Mutational analysis of a nanobody against a peptidyl-prolyl cis-trans isomerase

The target is a eukaryotic peptidyl-prolyl cis-trans isomerase: MSEVRASHLLVKHQGSRRPASWRDPEGAVITKRSKAAALDELEAYREQIESGAVTFADLAAKVSDCSSAKHGGDLGFFGPGKMQKAFEDGAFALQVGEMSGVIDSDSGVHIILRTA

The starting binder is a nanobody, numbered sequentially along its chain: EVQLVESGGGLVQPGGSLRLSCAASGFTVEYYSVSWVRQAPGKGLEWIGRIRLSGDAIYNPSLKSLVTISRDNSKNTLYLQMNSLRAEDTATYYCARPGYRSGVRRGGIGGLGYWGQGTTVTVSS

Every structure and binding outcome described here is computed rather than measured.

The first design mutates the binder from S to N at position 54 and from S to V at position 102, and it scores above the starting sequence. Binder S102 forms hydrogen bonds with the backbone of target G97, whereas valine rests against target I49 and M99, a nonpolar surface that plausibly suits it better. Binder N54 only grazes target D40, to which the serine is hydrogen-bonded. The pose also shifts: binder Y31 reaches target D104 and binder R97 pairs with target E98, while binder R50 loses its salt bridges. Neither mutation can be credited alone. This design becomes the template, the best sequence so far, on which further mutations are made and judged.

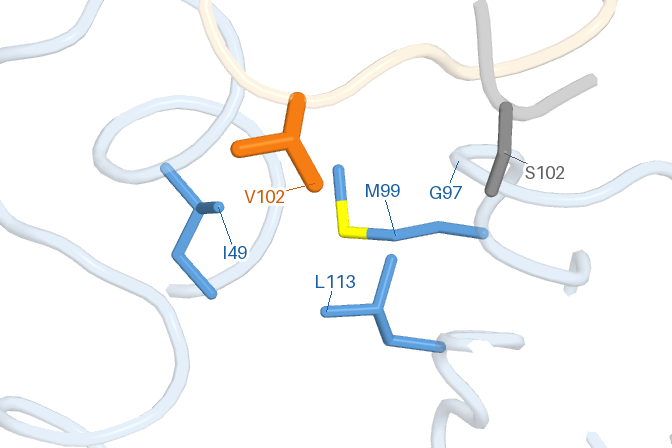
S to V at position 102 near target I49, G97 and M99, with the old binder laid onto the new pose (old side chain gray, new orange, target residues blue). The close-ups each come from a single predicted structure, whose polar contacts are dashed; the text goes by what most predictions agree on, which may be fewer bonds.

The next design combines Y to N at position 32, G to K at position 99, R to P at position 105 and R to S at position 106. Predicted affinity increases. Binder K99 hydrogen-bonds to target Q95 and lies against E98, which glycine hardly reaches. Binder S106 replaces arginine's packing against target E50 with hydrogen bonds. Binder N32 gives up the tyrosine's bond to target G101, and binder P105 makes only marginal contact. The new polar contacts may outweigh what is lost, helped by binder Y31 now engaging target K35 and L39. All four mutations enter the template.

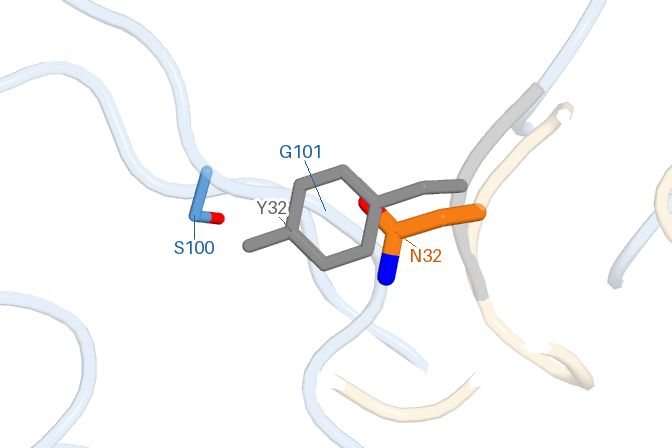
Y to N at position 32, beside target S100 and G101.

Mutating K to T at position 99 and Y to F at position 100 gives a predicted loss. The shorter threonine lacks the lysine's hydrogen bond to target Q95 and scarcely meets E98. Phenylalanine preserves most of the tyrosine's packing and its backbone bond with target M99, but no longer contacts target S100. Either the shorter reach or the missing hydroxyl could be responsible, and the template is unchanged.

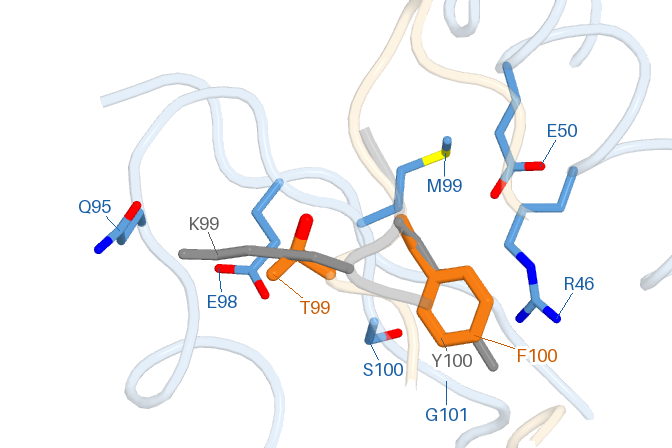
Y to F at position 100 and K to T at position 99, with target R46, Q95, E98 and M99.

With R to Y at position 50 and S to R at position 106, the design scores below the template. Binder Y50 offers target E47 a neutral hydrogen bond in place of a salt bridge. Binder R106 exchanges the serine's hydrogen bonds for salt bridges with target E43, E47 and E50, but it also approaches the positive target R46. Repulsion there may offset the attraction of the acidic helix. Neither mutation is kept.

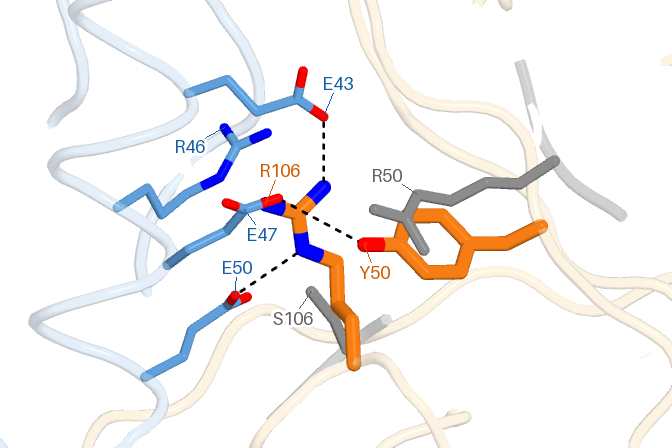
S to R at position 106 and R to Y at position 50, with target E43, R46, E47 and E50.

A design carrying Y to I at position 100 and S to N at position 106 is far inferior by the score. In the template, binder Y100 lies across target R46, M99, S100 and G101, and binder S106 bonds to target E50. The variant cannot be placed reliably, so its contacts are unknown, though a branched aliphatic side chain may be a poor substitute for a flat ring.

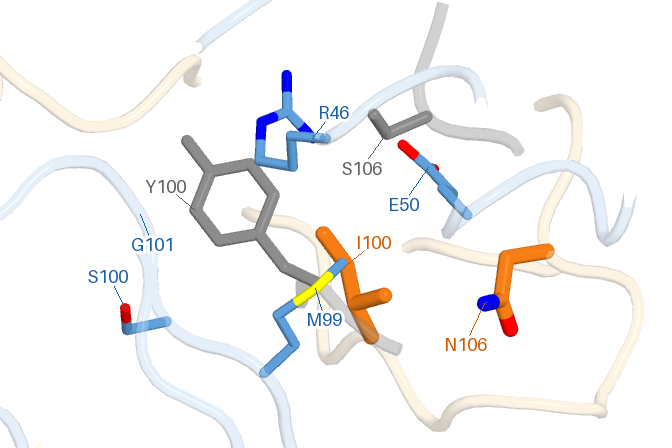
Y to I at position 100 and S to N at position 106, with target R46, E50 and M99.

Pairing K to G at position 99 with S to R at position 106 produces a large predicted loss. Both mutations restore starting residues. Glycine forfeits the bond to target Q95, and arginine again sits near target R46 while pairing with E43 and E50. Binder R52 and L53 also lose their polar links to target E43, which suggests that the disturbance spreads to CDR2. The template retains K99 and S106.

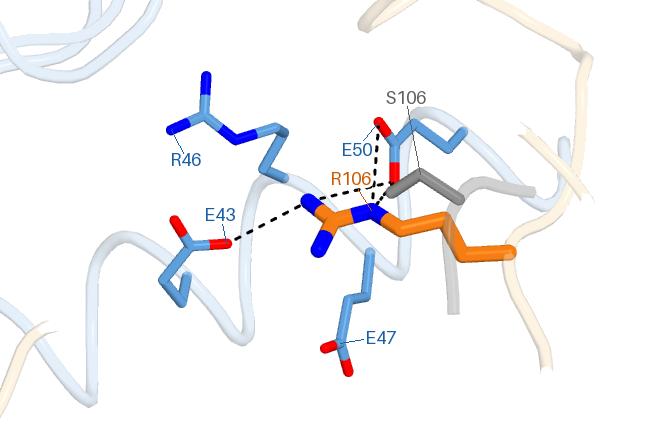
S to R at position 106, among target E43, R46, E47 and E50.

Another design introduces Y to R at position 31, N to Q at position 32, Y to T at position 100 and S to G at position 106. Predicted affinity decreases sharply, and no dependable arrangement of the complex emerges. Besides the ring at position 100, the design removes binder Y31, which hydrogen-bonds to target K35 and D104 and covers L39 and V102. Losing both tyrosines is a plausible cause, although the mutations cannot be separated.

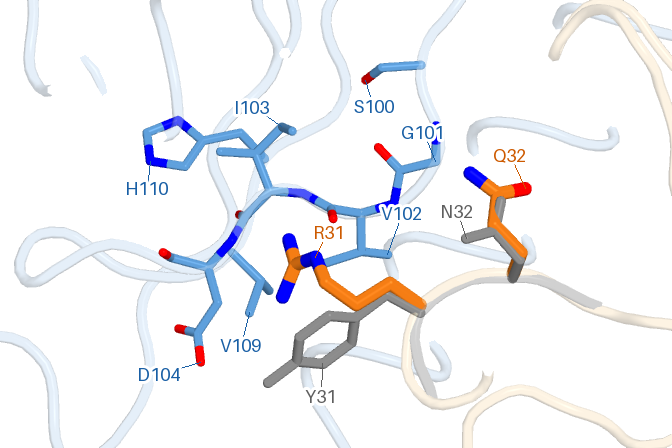
Y to R at position 31 and N to Q at position 32, laid onto the template's pose near target G101, V102 and D104.

The combination of L to I at position 53 and R to I at position 101 is predicted to be very harmful. Binder I53 still touches target E43 but lacks the leucine's backbone hydrogen bond to it, perhaps because branching near the main chain alters the loop. Binder I101 lies against target E98 instead of bonding to Q95. The links from binder R50 to target E47 and from binder N54 to target D40 also disappear, and the template stands.

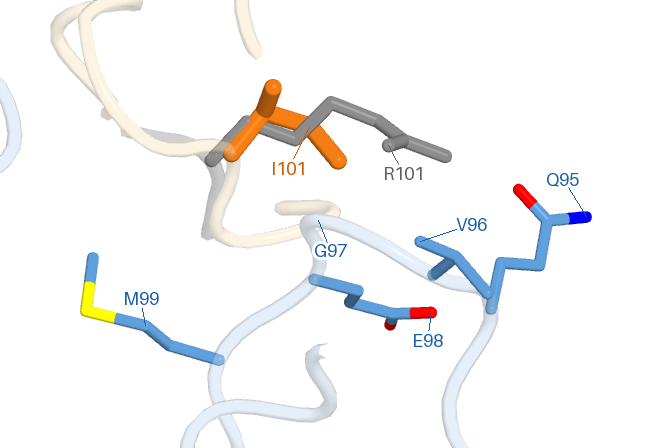
R to I at position 101, beside target Q95, G97 and E98.

Changing Y to F at position 31 and L to F at position 53 yields a design that scores far below the template. Binder F31 keeps the backbone bond with target V102 but, having no hydroxyl, loses the hydrogen bonds to target K35 and D104. Binder F53 spreads onto target L39 and V102 while losing the backbone bond to E43. The added nonpolar contact apparently does not repay the lost polar bonds.

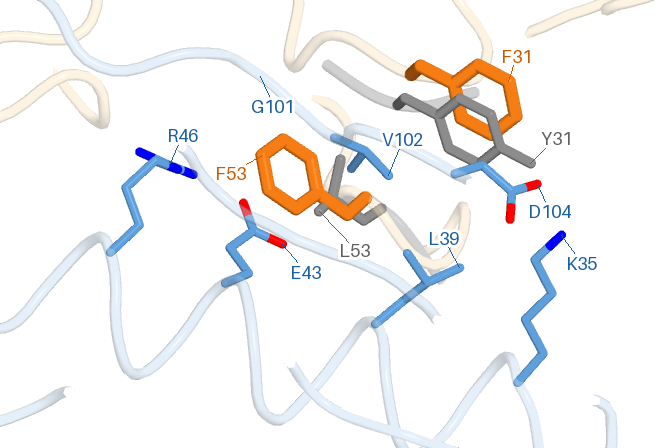
Y to F at position 31 and L to F at position 53, with target K35, L39, E43 and D104.

For Y to R at position 100 with S to K at position 106, the predicted loss is large. The modelled placement is too uncertain to assign contacts. Both new side chains are positive, and they replace a ring lying on target R46 and a serine bonded to nearby E50, so repulsion from R46 may compound the loss of aromatic packing.

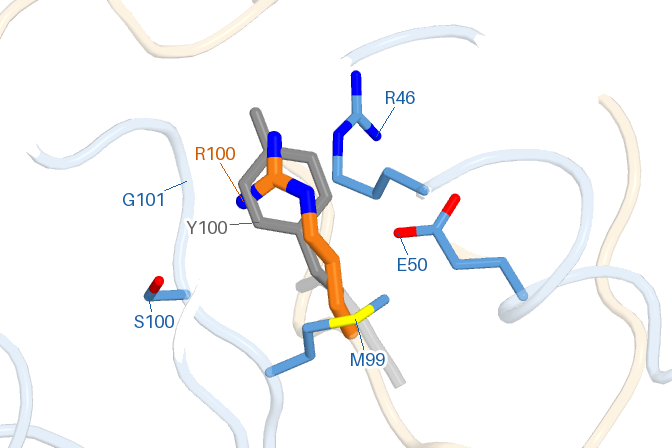
Y to R at position 100, with target R46, E50 and M99.

The design with Y to I at position 31 and L to F at position 53 is inferior to the template by the score. Binder I31 maintains packing against target L39, V102 and D104 but none of the tyrosine's hydrogen bonds, and binder F53 leaves target E43 for L39. The loss is smaller than when binder F31 accompanies the same F53, so a ring alone seems to confer no advantage at position 31. New contacts from binder N32 to target G101 and V102 may partly compensate.

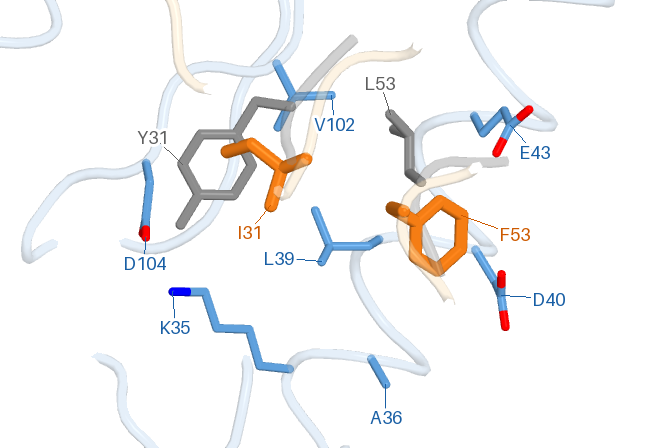
Y to I at position 31 and L to F at position 53, with target L39, E43, V102 and D104.

The following design contains R to W at position 52, Y to V at position 100, V to Y at position 104 and S to G at position 106. It scores far below the template and has no trustworthy pose. Tryptophan cannot reproduce the salt bridges from binder R52 to target D40 and E43, and valine offers less surface than binder Y100. The other mutations replace residues bonded to target E50, so the loss has several possible sources.

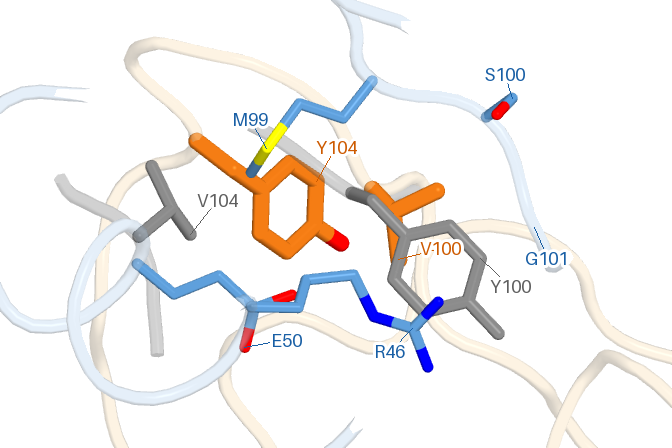
Y to V at position 100 and V to Y at position 104, laid onto the template's pose near target R46, E50 and M99.

Mutating I to L at position 109 and G to A at position 113 gives a predicted gain. Neither CDR3 position contacts the target consistently, before or after. Elsewhere, binder N54 settles against target A36 and binder V102 gains a backbone hydrogen bond with target G97, while binder S106 loses its backbone bond to target E50. An effect on loop shape is possible, but the contacts do not establish a cause. Both mutations join the template.

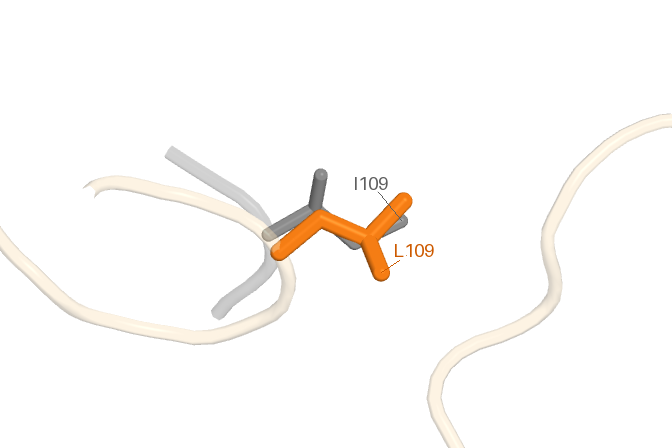
I to L at position 109, with no target residue near enough to be drawn.

On this template, R to K at position 52, N to D at position 54, Y to V at position 100 and R to G at position 101 are together predicted to be very harmful. The binder's placement is again unresolved. Aspartate would put a negative charge where binder N54 bonds to target D40, and lysine may not span target D40, E43 and E47 as arginine does. The binder also loses its ring at position 100 and the arginine that bonds to target Q95.

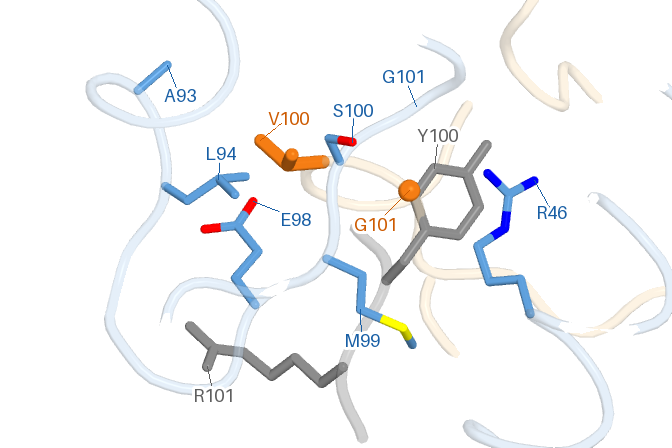
Y to V at position 100 and R to G at position 101, laid onto the template's pose near target R46, E98 and M99.

With N to H at position 54, Y to N at position 100, V to K at position 104 and S to H at position 106, predicted affinity decreases greatly. The replaced residues contact target A36, D40, R46, E50 and M99, but the variant's structure is too doubtful for comparison. Every design with a nonaromatic residue at position 100 shares this uncertainty, which implicates the ring, although other mutations always accompany its removal.

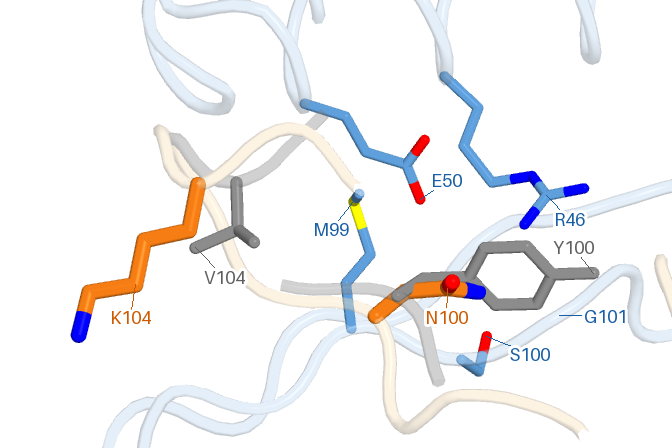
Y to N at position 100 and V to K at position 104, with target R46, E50 and M99.

A design with K to T at position 99 and P to S at position 105 scores below the template and is not retained. Binder S105 gains a backbone hydrogen bond with target E50, which proline only brushes. Binder K99 has little contact in this template, as does the threonine replacing it. The loss may therefore be indirect, since binder R101 no longer bonds to target Q95 and binder N54 withdraws from target A36.

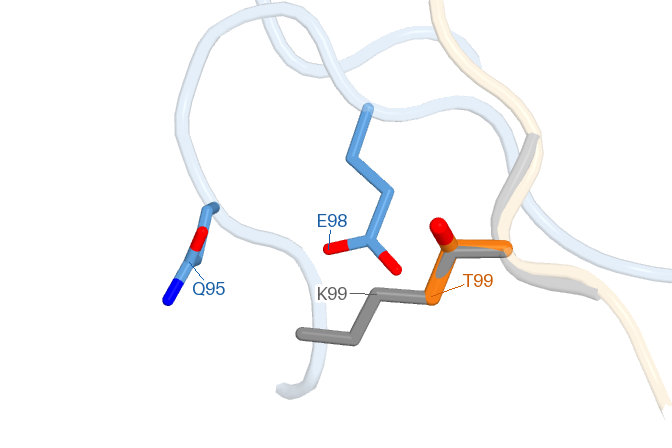
K to T at position 99, beside target Q95 and E98.

The best design overall is the template carrying N32, N54, K99, V102, P105, S106, L109 and A113. It scores far above the starting nanobody, and its interface is predicted with confidence.

Its sequence is: EVQLVESGGGLVQPGGSLRLSCAASGFTVEYNSVSWVRQAPGKGLEWIGRIRLNGDAIYNPSLKSLVTISRDNSKNTLYLQMNSLRAEDTATYYCARPKYRVGVPSGGLGGLAYWGQGTTVTVSS

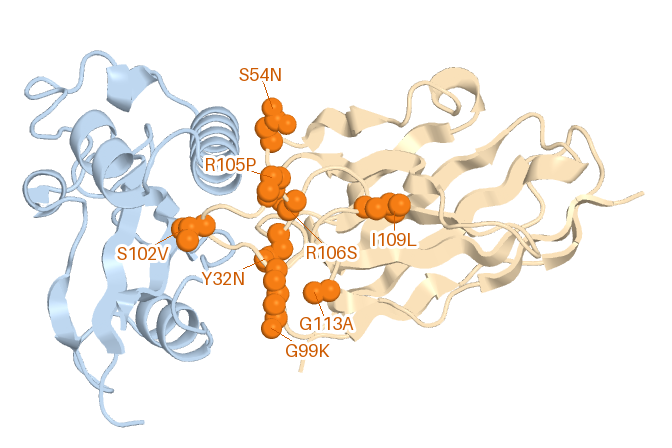
The whole final complex, with the target pale blue, the binder pale orange and the side chains that differ from the start as orange spheres.

The predictions favor a binder that keeps tyrosine at positions 31 and 100, the former bonding to target K35 and D104 and the latter covering target R46 and the stretch from M99 to G101. Along the target's acidic helix, they favor binder R50 and R52 for salt bridges, with binder L53 against target E43 and a neutral N54 beside target D40. In CDR3 they favor lysine at position 99, a nonpolar valine at position 102 against target I49, M99 and L113, and a small polar serine at position 106 facing target E50. The backbone of binder G103 and V104 holds the same end of the helix, and binder L109 and A113 appear to help indirectly as a pair.

Because every design changes several residues, these preferences are inferences from combinations. The predictions disfavor designs that remove the ring at position 100 or the hydroxyl at position 31, shorten binder K99, or replace binder L53 with isoleucine or phenylalanine. They also disfavor those that add positive charge near target R46, even when new salt bridges form.